The target was a CoA-binding protein from a Cloacimonadota bacterium.

Target sequence: MNPTEVLRKYNKYAVVGATRNKEKFGYKIYKTIKNYDKTVFPVNPRYDSIDGVFCFSSISEIPEKPEVVVAVVPPRATDKLIDECKRLGIDVMWLQPGTYNDATLQKCKDVDIEAVYGACIMLKLKEQ

Starting minibinder sequence: QKKYEALGMTLEEYKAMLLREAERMRQLRRANGGNGEEDERIRLYRAADSDSPQGIAMDRILERFYAREERLANQ

Modelled complex:
């Protein structure tokens, strides 16, 4: 499924690597998804909240299963996130630039997770 | 199926429980020196605002990608 199709099909997102630091992409990505009228759950164990919104420590704590997990974390963290997604039955991940390598993409294939990569979700949302 | 409904809670009660659990885990980690797999996962997931080499490398790649694509879109 290409990036545009994912954004048109799905409305519930988790952003793993969301942050309070407004100069970091984790903040910008979280806010952009929220501003495009998507349901978005911020995930970062460092924070209890971001901009007054409850921030979860893991995707397993999110009260509603997200349809798409957006990775804004380094490749080794993405590797563990793939395991969590598989265990939770989440089949679609959006991997921001800098969050994956070839082994990451192969792991997604091996566990039947559809990986969206080579695109920035903020820019794709703005194209719509 | 919402998790808090399965537990017989309101959403606000569920969030309060998660906050208490998070604080309890922070206290246990401080008492035990912060070792273990959960500490590594937590540290890795926090990389979005981390000064670690891995977090800096990710930010640099994403910044370069974003700047290039933004220029192309704005032509």
């Amino acid at each position: 499924m290409n990036p545009t199709e994912v954004l048109r099909k799905y409305n519930k997102y988790a952003v793993v690597g969301a942050t309070r630091n407004k100069e970091k992409f984790g903040y910008k990505i979280y806010k952009t998804i929220k501003n495009y009228d998507k349901t978005v759950f911020p995930v970062n164990p460092r924070y209890d909240s971001i901009d007054g919104v409850f921030c979860f420590s893991s995707i397993s704590e999110i009260p509603e299963k997200p349809e798409v997990v957006v990775a804004v974390v380094p490749p080794r963290a993405t590797d563990k996130l793939i395991d969590e997604c598989k265990r939770l039955g989440i089949d679609v991940m959006w991997l921001q630039p800098g969050t994956y390598n070839d082994a990451t993409l192969q792991k997604c294939k091996d566990v039947d997770i559809e990986a969206v990569y080579g695109a920035c979700i903020m820019l794709k949302l703005k194209e719509q | 199926q919402k998790k808090y409904e399965a537990l017989g809670m309101t959403l606000e009660e569920y969030k309060a429980m998660l906050l208490r659990e998070a604080e309890r885990m922070r206290q246990l980690r401080r008492a035990n020196g912060g070792n273990g797999e959960e500490d590594e996962r937590i540290r890795l997931y926090r990389a979005a605002d981390s000064d670690s080499p891995q977090g800096i490398a990710m930010d640099r790649i994403l910044e370069r990608f974003y700047a290039r694509e933004e220029r192309l879109a704005n032509q």

All structures here were computed, and every verdict on binding comes from a prediction of the interface rather than a measurement.

The first step, A73R, ranked worse than the starting design. In binder helix 4, an alanine with no steady contact became an arginine that lay against target Leu123 and formed a salt bridge with Glu127. However, it also approached the target's like-charged Lys124, and binder Lys3, Lys15 and Leu18 lost packing, which may have outweighed the gain.

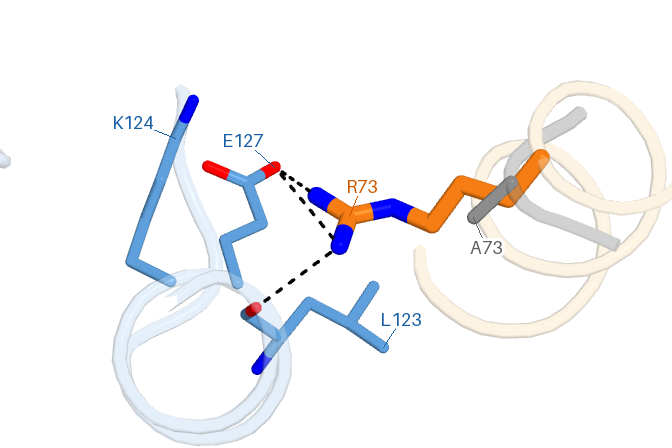
A73R beside target Leu123, Lys124 and Glu127, with the old side chain gray, the new one orange and target residues blue. In every panel, a dashed line is a polar contact in that particular model; only those that persist from model to model count as bonds in the text.

For Q54V/E63I/F65P, the predicted effect was strongly negative, and the binder could not be placed reliably. These helix 4 positions had covered target Pro74, Phe25 and a patch formed by Pro97, Gly118, Ala119 and Cys120. Proline both removes an aromatic ring and disrupts helical hydrogen bonding, making F65P the likeliest suspect, though it was not tested alone.

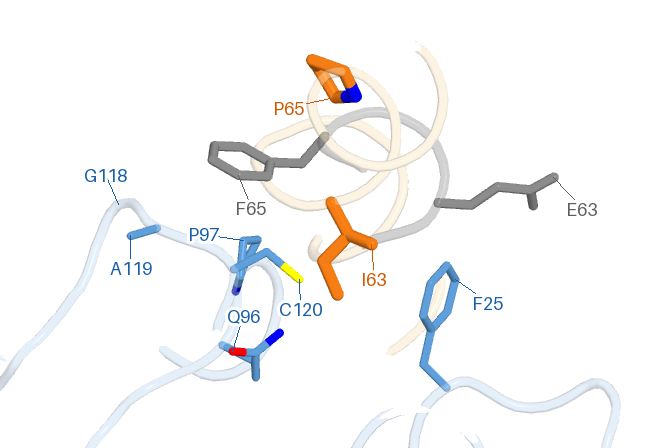
F65P and E63I laid onto the earlier pose, near target Phe25, Pro97 and Cys120.

With A48G, predicted binding was much weaker. Both residues only grazed the target from the loop after helix 3, so local contacts explain little. Farther away, binder Lys2 and Lys3 lost contacts with target Ser60, Pro63 and Glu64, while Tyr14 and Leu18 gained some in that area.

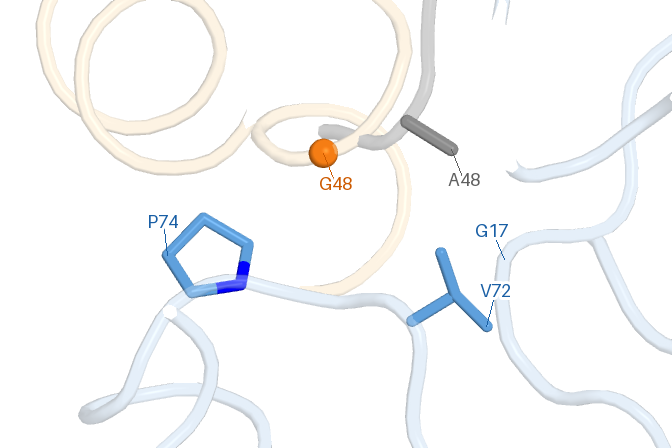
A48G near target Gly17, Val72 and Pro74.

Y4W/L62I also ranked far worse. In binder helix 1, tryptophan gave up the tyrosine's contact with target Pro63, and the neighboring Lys3 lost its hydrogen bonds. In helix 4, isoleucine kept target Phe25 but lost Pro97, perhaps because it branches closer to the backbone than leucine. Either swap could have been responsible.

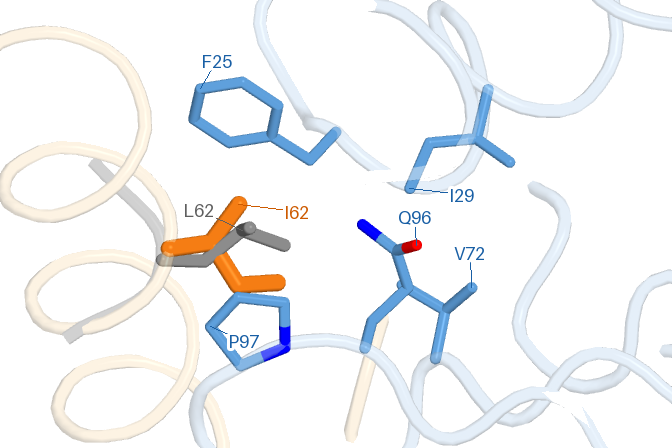
L62I near target Phe25, Val72 and Pro97.

Predicted affinity rose with M25R/A73R, which became the baseline. In binder helix 2, Met25 had made no lasting contact, whereas Arg25 formed a salt bridge with target Glu61. Arg73 again met target Leu123 and Glu127, this time without crowding Lys124. Since A73R alone had ranked worse, the gain probably depended on Arg25.

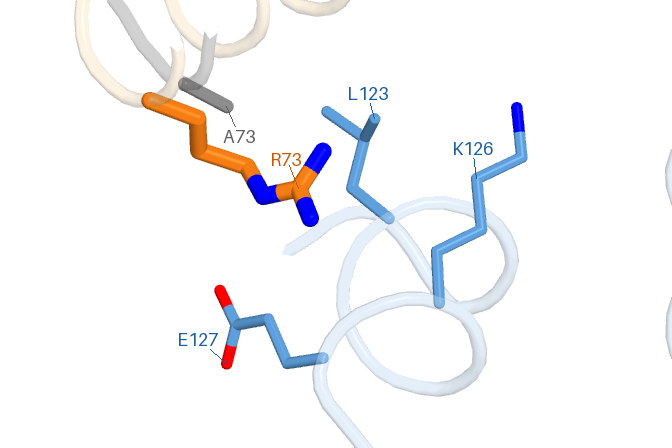
A73R beside target Leu123, Lys126 and Glu127.

The next swap, K2W, was predicted to be damaging. Near the binder's N-terminus, tryptophan added target Pro63 to the existing contact with Glu64. The extra packing may not have compensated for removing a positive charge beside a glutamate.

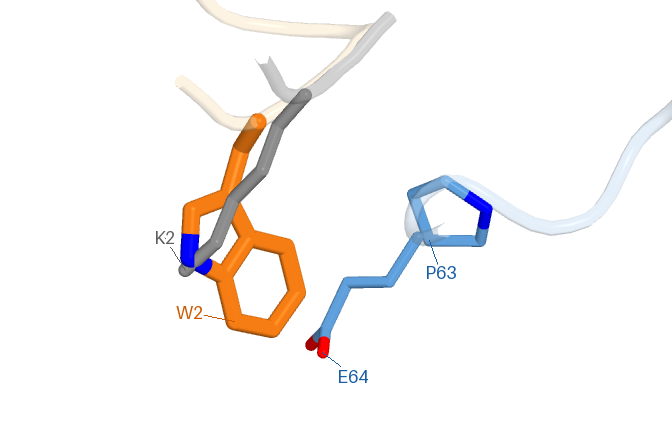
K2W beside target Pro63 and Glu64.

K15M lowered predicted affinity. The helix 2 lysine had rested on target Phe54, and methionine reached Phe56 as well, as might suit a nonpolar chain. Binder Leu19 lost its contact with target Asp48, but the contacts offer no clear cause for the decline.

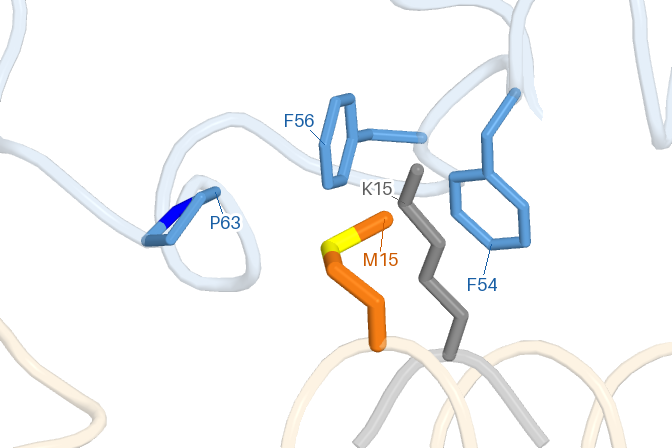
K15M near target Phe54, Phe56 and Pro63.

L18I/Y66W ranked worse than the baseline. In helix 2, Ile18 retained the leucine's target partners, Phe54, Phe56 and Glu61. In helix 4, Trp66 stayed on target Cys120, Met122 and Leu123 but lost Phe25 and the tyrosine's hydrogen bond to Lys126. The bulkier ring may have fitted poorly, although its effect cannot be separated from that of L18I.

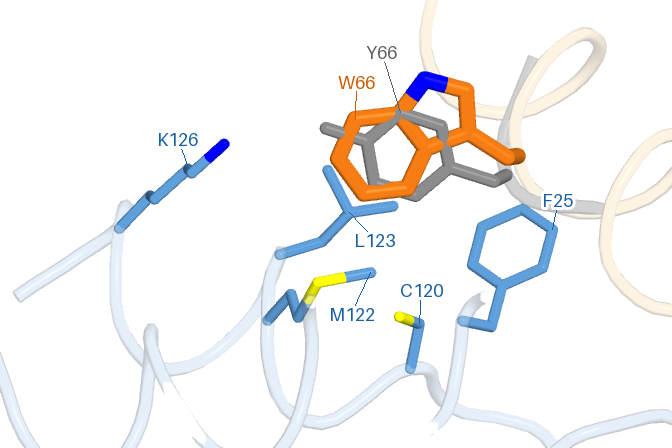
Y66W among target Phe25, Cys120, Met122, Leu123 and Lys126.

The predicted effect of K15E/A48Y/L62H was negative, and the binder shifted. Glu15 left target Phe54 to pair with Lys34. Tyr48 met target Asn44 and Val73 where alanine had touched Gly17, and His62 kept the leucine's partners while adding a hydrogen bond to target Gln96. These contacts came with the loss of binder Lys3's hydrogen bonds, possibly because the large tyrosine displaced the binder.

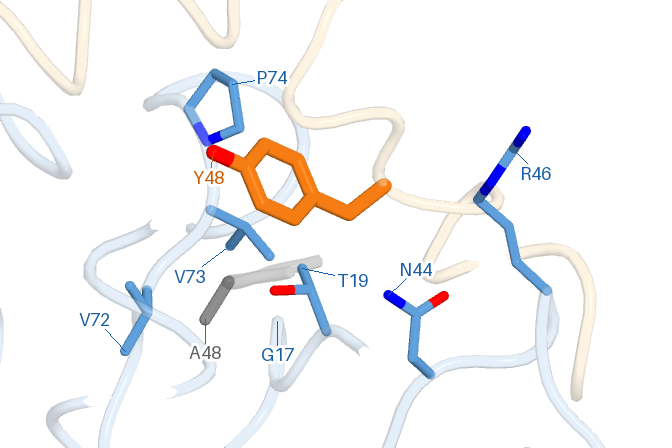
A48Y with the old binder laid onto the new pose, near target Gly17, Asn44 and Val73.

G55I/L62P made predicted binding far weaker and left no trustworthy pose. Binder Gly55 had just brushed target Pro74, and Leu62 had covered Phe25 and Pro97. Isoleucine may have lacked room, and proline probably distorted helix 4.

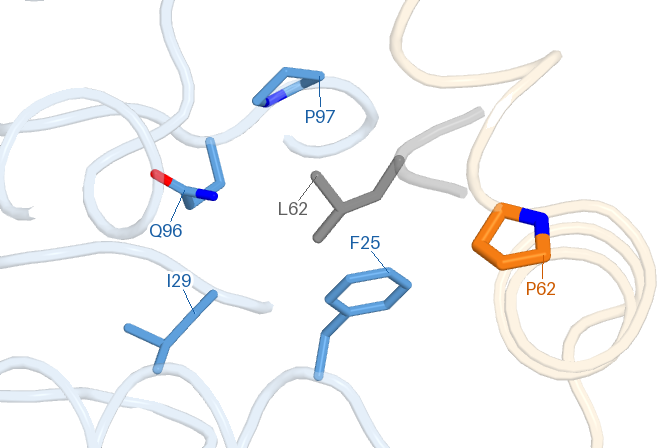
L62P laid onto the earlier pose, near target Phe25, Ile29 and Pro97.

A22K was predicted to be advantageous and joined the baseline. The helix 2 alanine had no steady partner, but lysine formed a salt bridge with target Asp48 and hydrogen bonds to the backbone of Pro45 and Tyr47. Its length and charged tip apparently suited this target loop, where several oxygen atoms were within reach.

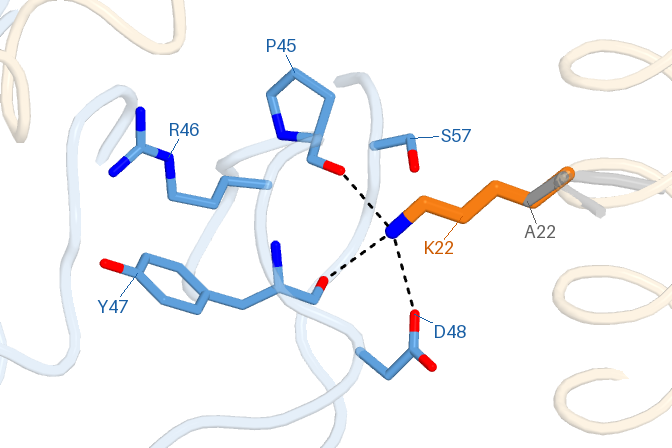
A22K near target Pro45, Tyr47 and Asp48.

Predicted affinity was essentially unchanged by I42M, which was not kept. Both side chains rested on target Pro45 from helix 3, suggesting that either nonpolar shape served. Binder Ala48 lost a backbone hydrogen bond to target Lys24 at no evident cost.

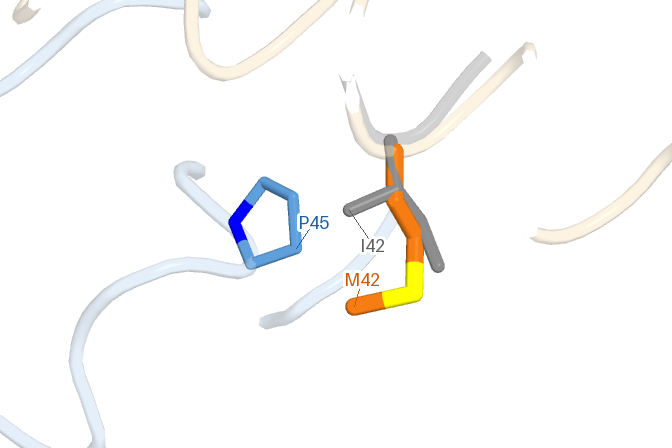
I42M beside target Pro45.

R46W/Y66N/E69V was predicted to be tolerated, leaving the baseline in place. Tryptophan in helix 3 still lay against target Arg46, without the former charge repulsion, and Val69 kept the glutamate's contact with target Leu123. Asn66 retained target Cys120 and Leu123 but lost Phe25, Met122 and Lys126, while binder Tyr45 also lost contacts. Gains and losses may have cancelled, but Tyr66 was evidently not indispensable in this combination.

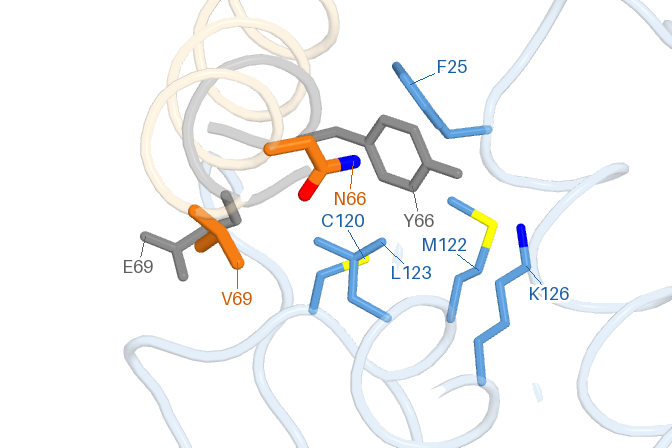
Y66N and E69V near target Phe25, Cys120, Leu123 and Lys126.

With D49Q, predicted binding was weaker. From its binder loop, aspartate had hydrogen-bonded to target Thr19, Asn44 and Tyr47, and glutamine kept only the bond to Asn44. The salt bridge from binder Arg25 to target Glu61 also disappeared. A short, charged side chain seems better matched to this polar site beside target Arg46.

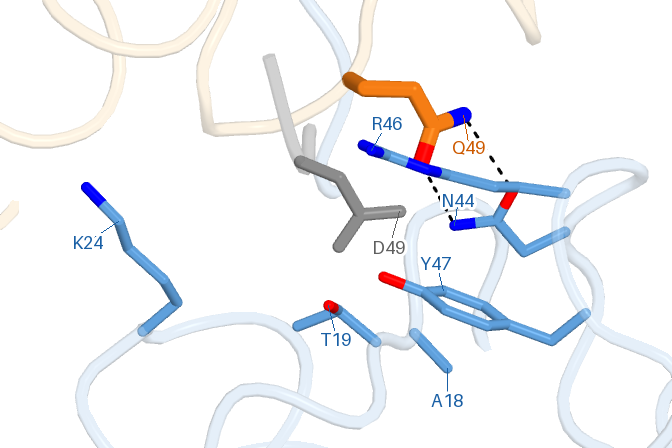
D49Q among target Thr19, Asn44, Arg46 and Tyr47.

A48G/D59Q/L62M ranked better and became the baseline. In helix 4, Met62 added target Val72 and Gln96 to the leucine's Phe25 and Pro97, plausibly because its flexible chain filled the space more fully. Gln59 traded a salt bridge with target Lys24 for packing against it and a hydrogen bond to the Phe25 backbone, while binder Asp51 took over the salt bridge. Gly48 lost the alanine's contact with target Gly17 and its backbone bond to Lys24, but binder Ser50 gained such a bond. A48G alone had fared badly in the starting design, so its effect may depend on context, and no single swap can be credited.

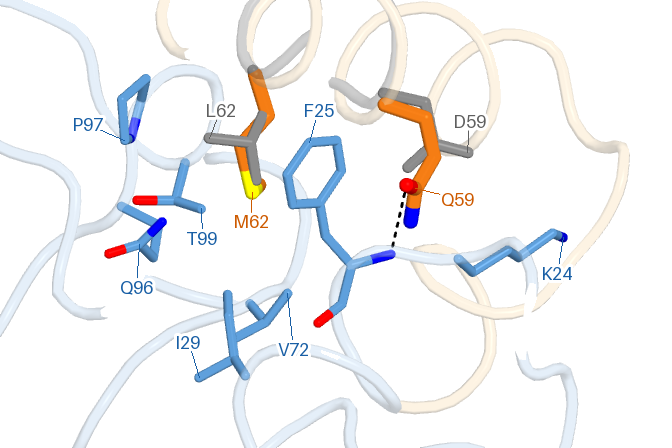
L62M and D59Q near target Lys24, Phe25, Val72, Gln96 and Pro97.

Predicted affinity fell with R41N/A47V/D51V, so none was kept. In helix 3, the shorter Asn41 lost the arginine's hydrogen bond to the backbone of target Ser57, while Val47 touched target Pro74 as alanine had. In the following loop, Val51 gave up the salt bridge with target Lys24. Either lost polar contact could have mattered, as could the reduced packing of binder Leu44 and Tyr45.

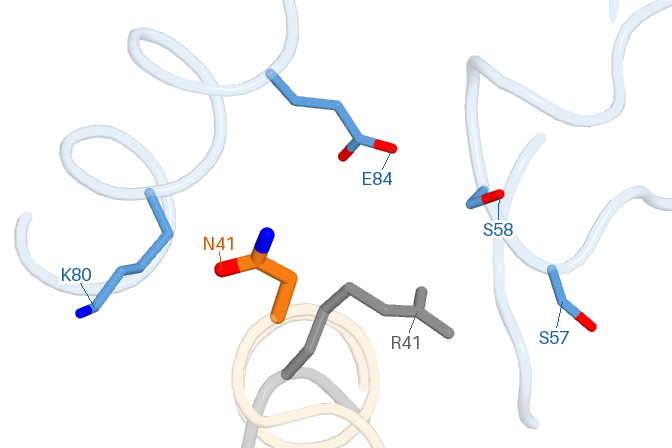
R41N near target Ser57, Lys80 and Glu84.

The best design carried A22K/M25R/A48G/D59Q/L62M/A73R. It ranked far better than the start and had a confidently predicted interface.

Final sequence: QKKYEALGMTLEEYKAMLLREKERRRQLRRANGGNGEEDERIRLYRAGDSDSPQGIAMQRIMERFYAREERLRNQ

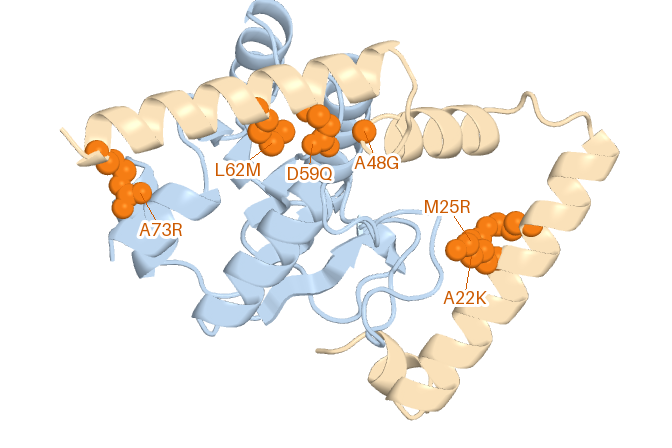
The final complex, with the target pale blue, the binder pale orange and side chains that differ from the start as orange spheres.

For this target, the predictions favor an unbroken helix 4 with nonpolar side chains at binder positions 58, 61, 62 and 65, covering the surface around target Phe25, Val72, Pro97 and Cys120. Methionine at 62 did well alongside glutamine at 59 and glycine at 48. Binder Leu18 against target Phe54 and Phe56, and Tyr45 against Pro45, Leu81 and Glu84, supplied further packing, though neither was tested alone.

Around that packing, the predictions favor well-placed charges: binder Lys22 facing target Asp48, Arg25 facing Glu61, and Asp49 beside Thr19, Arg46 and Tyr47. They also support keeping binder Lys2, Lys15 and, less certainly, Arg41 and Asp51. Binder position 42 accepted either isoleucine or methionine, and Arg73 had no steady contact in the final model.

The predictions argue against proline in helix 4, against disturbing binder Lys3's hydrogen bonds to target Ser60 and Pro63, and against replacing charged side chains at positions 2 and 15 merely to gain more packing.